Researcher: The target is a glycosyltransferase from Hydrogenophilus thermoluteolus.

Target sequence: MFSVSLVAHMLREKGVLEFVAAARRIKANYPEVRFVLVGGLHPNPGSIQKEEIESWVREGVVEWAGQVADVRPWLAQTSVFVLPSYREGVPRSTQEAMAMARPVITTDAPGCRETVMDGVNGFLIPPRDVDALVAAMERFIANPNLIRSMGTESRRLAEERFDVRVVNQRLMQILGITS

Starting binder: MKDEKLKKKQKKILKELKERFELLKEYMEKNGNFKFKKYLENQKFDDDGDLEFDYDDDDLNDKEREFMDIYLELVFAEQFYKFVFDDDDDDDDE

Modelled complex:
């Protein structure tokens, strides 16, 4: 089952609206593709209202898992992880998807661009660009072997960049301590 | 997937990494007039576990940028370790 997931609170700045717009366009030609929103409601300004999310579910555009205690089962079912945020600090859900060897579509924006080498473990798109998001998703639909190959690259990049041993070595070099 | 020997080894490295980062932080504070201390004091993890920063990259000198890069790498490394090994240090109080 081909599935595309976004994991974040339901906030406009996470690109949820762009994700849903892309889902509508993809499903018009590929009705079997699943689009899953994983994450709860948030009281901040820019929050998406529960009724709006529920209307998308009734429309059949997306599934909504709500707030979950553990993202691992959801990421295990994910073919392509998407987080089209306008900006991030440290995008934990993207790191989790990479750790589970999922390819990533995200934006060329601060905090997001650091998780993807474009064309290697996924694709970078401009923020707020539904056309580019659809095109990136279609790359995986047209060539499903990219899911496994780019997913493997996601795990490799995560291990190279986020592994405590690698970071420790870099810190020792900065401090002038040779290992 | 859950190699207890590897988990324990990397947990020790993570502890050492945090200690070394504190030495770097003390060094930077002693040898500079840095604004980023307020950014570190006001940072928060949001409900998704994402680290939130409030700093202007243009306000940082080269040393401050290098420090913030390492700090971010530490945050990423800790999150990665905790996720891969399903380990929450807060649950293991003695």
């Amino acid at each position: 089952m081909f599935s595309v997931s976004l994991v974040a609170h339901m906030l406009r700045e996470k690109g949820v609206l762009e994700f849903v717009a892309a889902a509508r366009r993809i499903k018009a030609n590929y009705p079997e593709v699943r689009f899953v929103l994983v994450g709860g409601l948030h009281p901040n300004p820019g929050s998406i209202q529960k009724e709006e999310i529920e209307s998308w579910v009734r429309e059949g555009v997306v599934e909504w898992a709500g707030q979950v205690a553990d993202v691992r089962p959801w990421l295990a079912q994910t073919s392509v992880f998407v987080l089209p945020s306008y900006r991030e600090g440290v995008p934990r859900s993207t790191q989790e998807a990479m750790a589970m060897a999922r390819p990533v579509i995200t934006t060329d924006a601060p905090g997001c661009r650091e998780t993807v080498m474009d064309g290697v473990n996924g694709f970078l798109i401009p923020p707020r660009d539904v056309d580019a998001l659809v095109a990136a998703m279609e790359r995986f639909i047209a060539n499903p072997n990219l899911i496994r190959s780019m997913g493997t690259e996601s795990r490799r990049l995560a291990e190279e960049r986020f592994d405590v041993r690698v970071v420790n070595q870099r810190l020792m070099q900065i401090l002038g301590i040779t290992s | 997937m859950k190699d207890e020997k590897l988990k324990k080894k990397q947990k020790k490295i993570l502890k050492e990494l945090k200690e070394r980062f504190e030495l770097l932080k003390e060094y930077m504070e002693k040898n500079g007039n840095f604004k980023f201390k307020k950014y570190l004091e006001n940072q928060k993890f949001d409900d998704d576990g994402d680290l939130e920063f409030d700093y202007d990259d243009d306000d940082l000198n080269d040393k401050e940028r290098e420090f913030m890069d390492i700090y971010l790498e530490l945050v990423f490394a800790e999150q990665f370790y905790k996720f891969v090994f399903d380990d929450d240090d807060d649950d293991d109080d003695e």

All structures and outcomes here are computed predictions, not measurements.

What does L14→P do in the binder's first helix?

Modeller: The modelled interaction gets weaker. L14 rests against target V164, and with proline the binder cannot be placed reliably. Proline lacks a backbone amide hydrogen, so it probably disrupts the helix.

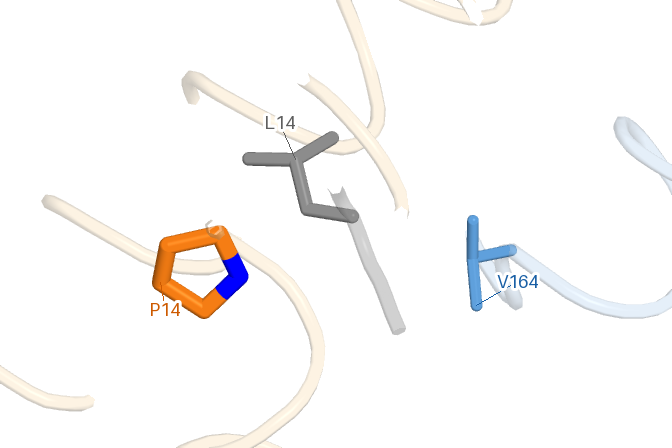
L14→P beside target V164, with the old side chain gray, the new one orange and target residues blue. These views use one predicted model apiece and draw its polar contacts as dashes; some don't hold up in repeat predictions, and the text doesn't count them.

Researcher: And R20→I, further along that helix?

Modeller: It is predicted to be harmful. Arginine hydrogen-bonds to target N168 and lies against M172. Isoleucine is shorter and its side chain cannot hydrogen-bond, which may matter, but the new complex is too uncertain to interpret.

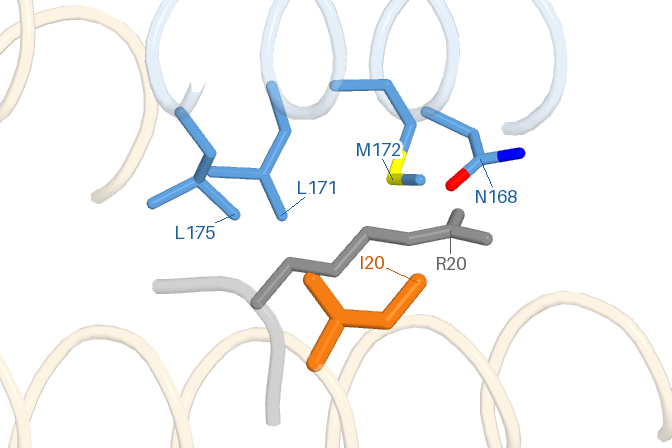
R20→I near target N168, L171, M172 and L175.

Researcher: What about F80→W in the third helix?

Modeller: That is predicted to be harmless, with no clear gain. Tryptophan keeps phenylalanine's contacts with target A99, A158, E159 and F162 and adds Q95. The site seems to accommodate either aromatic side chain. The parent sequence stays.

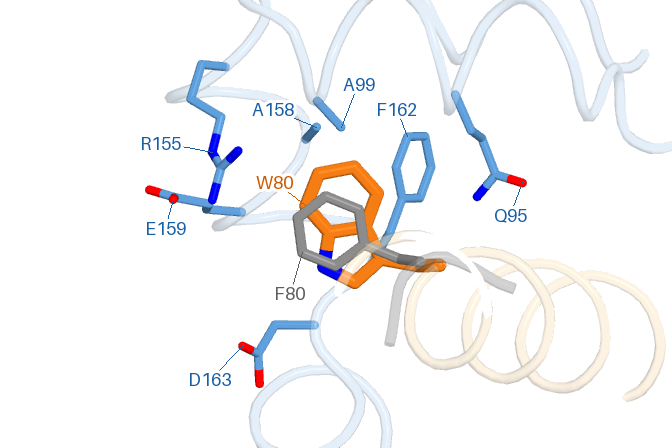
F80→W among target Q95, A99, A158, E159 and F162.

Researcher: How does A77→V + F80→K fare?

Modeller: This candidate underperforms in silico, and its position on the target becomes uncertain. A77 sits against target V164 and V167, where valine could be crowded, while lysine brings charge to a largely nonpolar site. Either could be responsible.

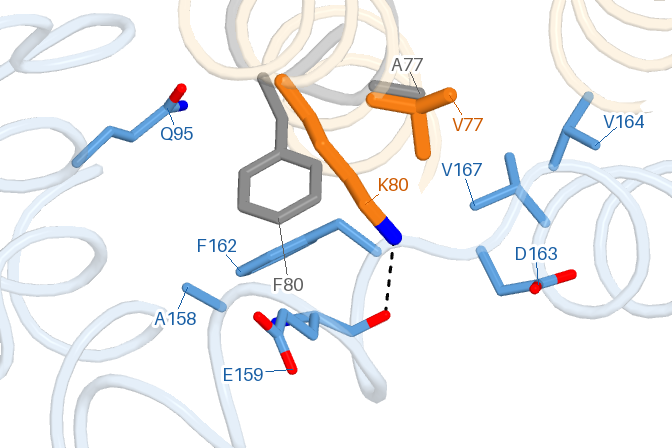
A77→V + F80→K near target F162, V164 and V167.

Researcher: What happens with L72→R + E73→Q, also in the third helix?

Modeller: The modelled interaction gets stronger, and this becomes the parent sequence. Leucine only grazes target V90, whereas arginine lies against it and hydrogen-bonds to the G89 backbone. Glutamine stays against target V167 and R170, trading a salt bridge to R170 for a hydrogen bond. Binder D69 now pairs with R170, and binder D50 with target R92. The two replacements' contributions cannot be separated.

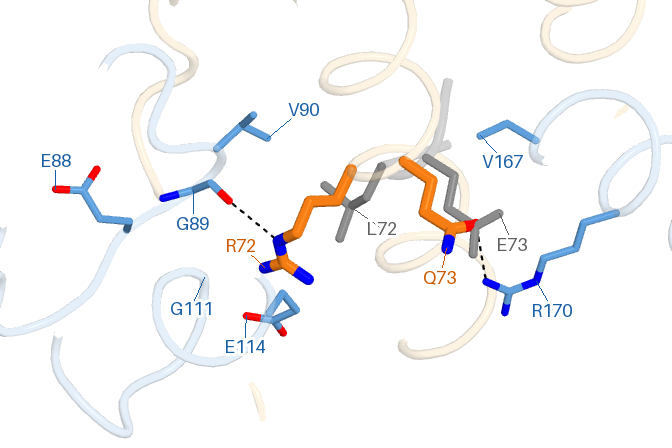
L72→R + E73→Q near target G89, V90, V167 and R170.

Researcher: And F21→Y + R72→E on that binder?

Modeller: The pair is predicted to diminish binding. F21 only brushes target L171, and neither new residue holds a lasting contact. Glutamate gives up the bond to target G89 and may be repelled by target E88 and E114, though the tyrosine could also contribute.

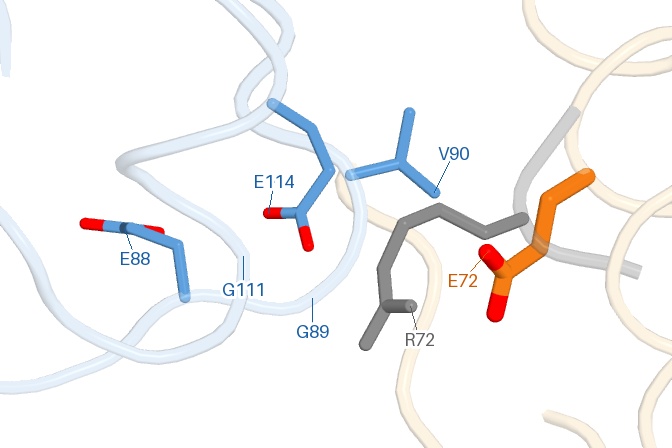
R72→E near target E88, G89, V90 and E114.

Researcher: What does F83→I do, further down the third helix?

Modeller: It outperforms in silico and is carried forward. Phenylalanine contacts target R72, E96, A99 and M100, with a backbone hydrogen bond to that arginine. Isoleucine instead sits against target R92, Q95 and E96. The smaller side chain may let the helix settle differently: binder F76 gains target E114 and binder I70 gains L171, although binder R20 loses its bond to N168.

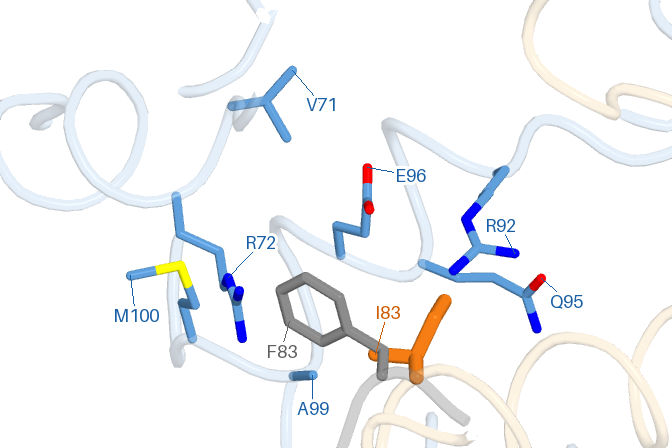
F83→I among target R72, R92, Q95, E96 and A99.

Researcher: What about I70→V, earlier in that helix?

Modeller: The modelled interaction is essentially unchanged. Valine is one carbon smaller but still touches target L171 and I174, so that carbon seems dispensable. The parent sequence keeps isoleucine.

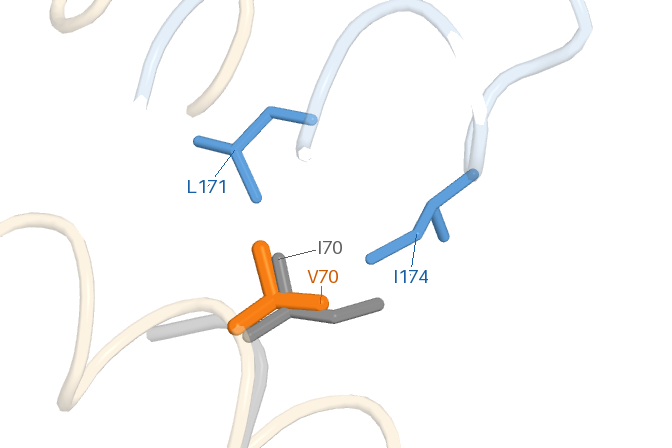
I70→V beside target L171 and I174.

Researcher: And I70→M?

Modeller: Methionine is predicted to boost binding, and it enters the parent sequence. It keeps target L171 and I174 and also reaches L175, so a longer, flexible side chain plausibly covers this hydrophobic helix face better. Binder D50 also gains a salt bridge with target K14.

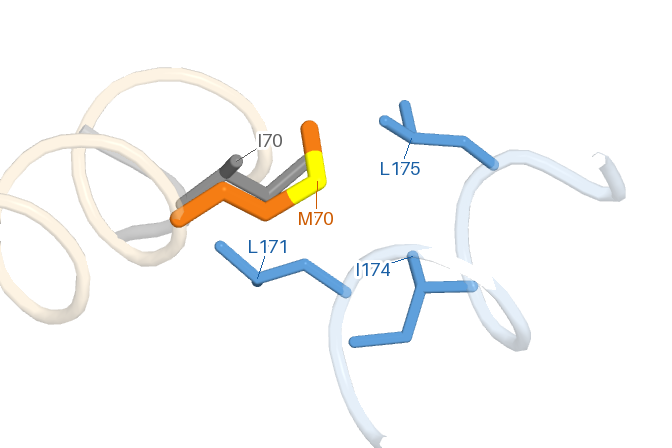
I70→M beside target L171, I174 and L175.

Researcher: How does Y55→K + R72→K + L74→A + F80→L do?

Modeller: The modelled interaction gets much weaker. Binder position 55, in a loop, loses its backbone hydrogen bond to target R87. K72 touches target V90 in place of arginine's contacts with G89, P110 and G111. Position 74 skims target V167 either way, and L80 retains A158, E159 and F162. No single replacement can be blamed.

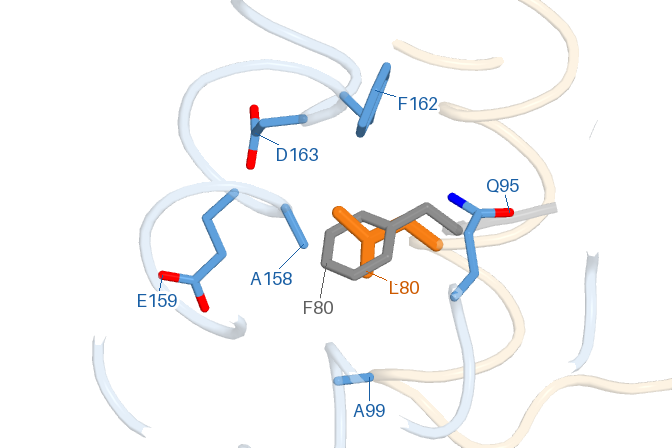
F80→L near target A158, E159 and F162.

Researcher: What comes of Q79→N, in the third helix?

Modeller: It is predicted to be very harmful. Glutamine hydrogen-bonds to target Q95 and the V90 backbone while lying against V90 and R92. Asparagine bonds to R92 and Q95 but loses V90, and the binder shifts on the target. The amide is the same, so the shorter reach is the likely cause.

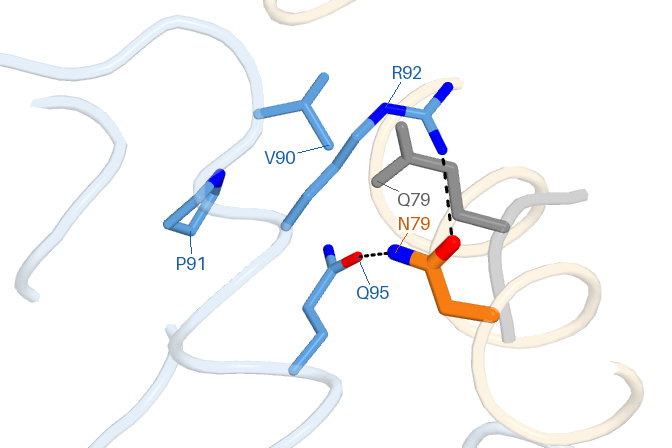
Q79→N near target V90, R92 and Q95.

Researcher: And Q10→W + V84→S?

Modeller: This candidate underperforms badly in silico. In the first helix, tryptophan keeps glutamine's contacts with target V164 and R165 but touches D163 without the hydrogen bond. In the third, serine loses valine's faint contact with target R155. Binder Q79 also loses its bond to the V90 backbone, and binder I83 its contact with R92. Either replacement might be unsettling the fit.

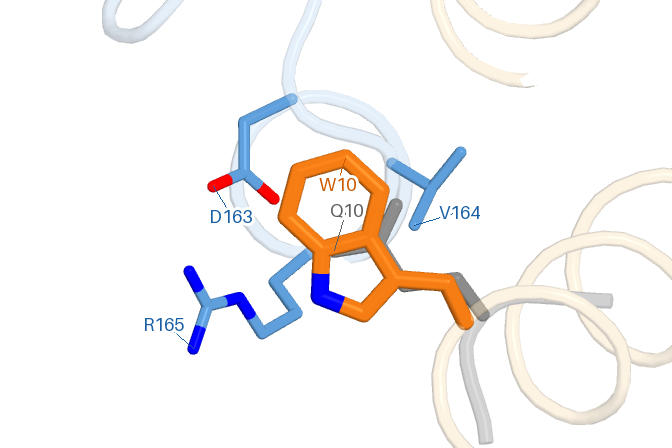
Q10→W beside target D163, V164 and R165.

Researcher: What about K63→R, in the third helix?

Modeller: It is predicted to diminish binding. Neither side chain makes steady contact with the target, so local contacts do not explain this. Elsewhere, binder Q10 and Q79 lose their hydrogen bonds to target D163 and V90, respectively.

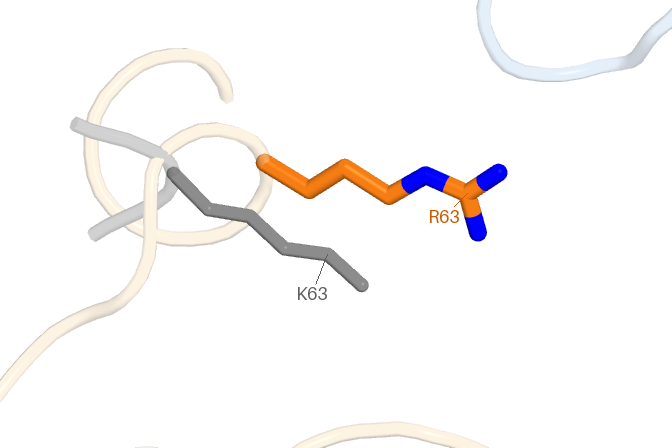
K63→R, with no target residue close enough to be drawn.

Researcher: What does the binder's R72→K do alone?

Modeller: It is predicted to be harmless, though no better, so arginine stays. Lysine keeps none of the contacts with target G89, P110 and G111, suggesting they are not essential. Its positive charge may be enough near this acidic patch. It also seems unlikely to explain, by itself, the large drop in the earlier candidate containing it.

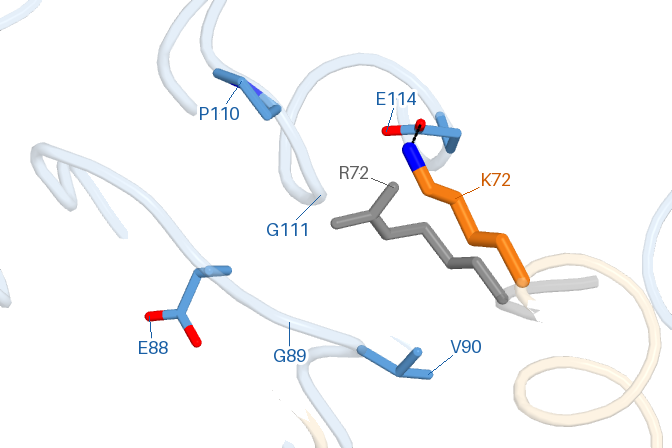
R72→K near target E88, G89, P110, G111 and E114.

Researcher: How about L23→M + K44→Y + F53→M + F80→W?

Modeller: Together they are predicted to be helpful, giving a new parent sequence. Binder positions 23 and 44 have no lasting target contact before or after. In the loop, M53 lies against target G89 and forms a backbone hydrogen bond to R87, where phenylalanine had no steady partner. W80 keeps target A158 and F162, drops E159, and adds Q95, A99 and R155. Tryptophan alone made no clear difference in an earlier parent sequence, so the gain cannot simply be credited to it.

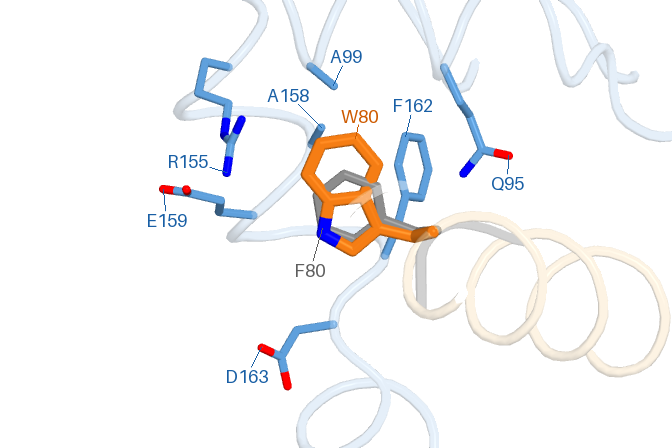
F80→W among target Q95, A99, R155, A158 and F162.

Researcher: And L51→I + F76→N?

Modeller: The modelled interaction gets weaker, so the parent sequence stands. In the binder's second strand, isoleucine only grazes target V90, where leucine sits snugly. In the third helix, F76 spans target V90, P91, Q95, E114, T115 and F162. Asparagine adds a hydrogen bond to Q95 but loses P91, E114 and T115, and binder M53 loses its bond to R87. Reduced nonpolar contact is a plausible cause, from either replacement or both.

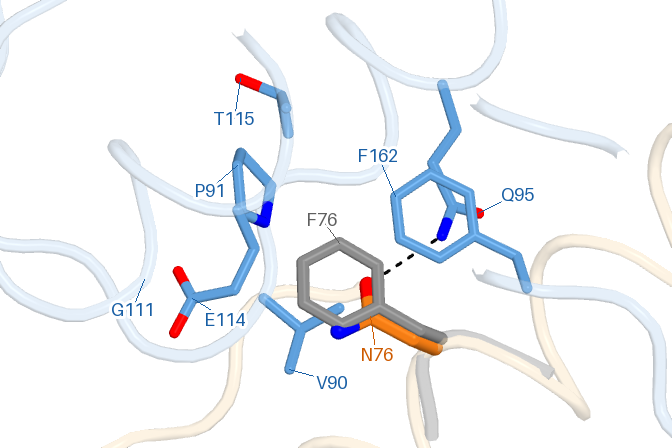
F76→N among target V90, P91, Q95, E114, T115 and F162.

Researcher: Which candidate is best overall?

Modeller: The one combining L23→M + K44→Y + F53→M + I70→M + L72→R + E73→Q + F80→W + F83→I. It far outperforms the starting binder in silico, and its interface is predicted with confidence.

Final binder: MKDEKLKKKQKKILKELKERFEMLKEYMEKNGNFKFKKYLENQYFDDDGDLEMDYDDDDLNDKEREFMDMYRQLVFAEQWYKIVFDDDDDDDDE

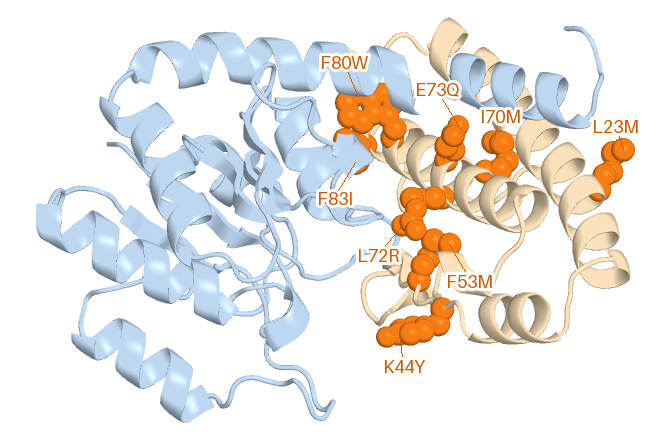
The final complex, with the target pale blue, the binder pale orange and side chains that differ from the start as orange spheres.

Researcher: What does this target want from a binder?

Modeller: The predictions favor nonpolar coverage of the target helix running from V164 to L175. Binder I13, L14, L17, L24 and A77 supply it, along with a long, flexible methionine at 70, while R20 adds a hydrogen bond to target N168.

Around target V90 to A99 and F162, they favor glutamine's reach at binder position 79, isoleucine over phenylalanine at 83, and either phenylalanine or tryptophan at 80. Arginine and lysine serve about equally at binder position 72. The case for L51, M53, Q73 and an aromatic ring at 76 rests on combined replacements and is less certain.

They argue against proline at binder position 14, isoleucine at 20, asparagine at 79 and, for unclear reasons, arginine at 63. More tentatively, they discourage negative charge at 72, lysine at 80, tryptophan at 10 and a small polar side chain at 76.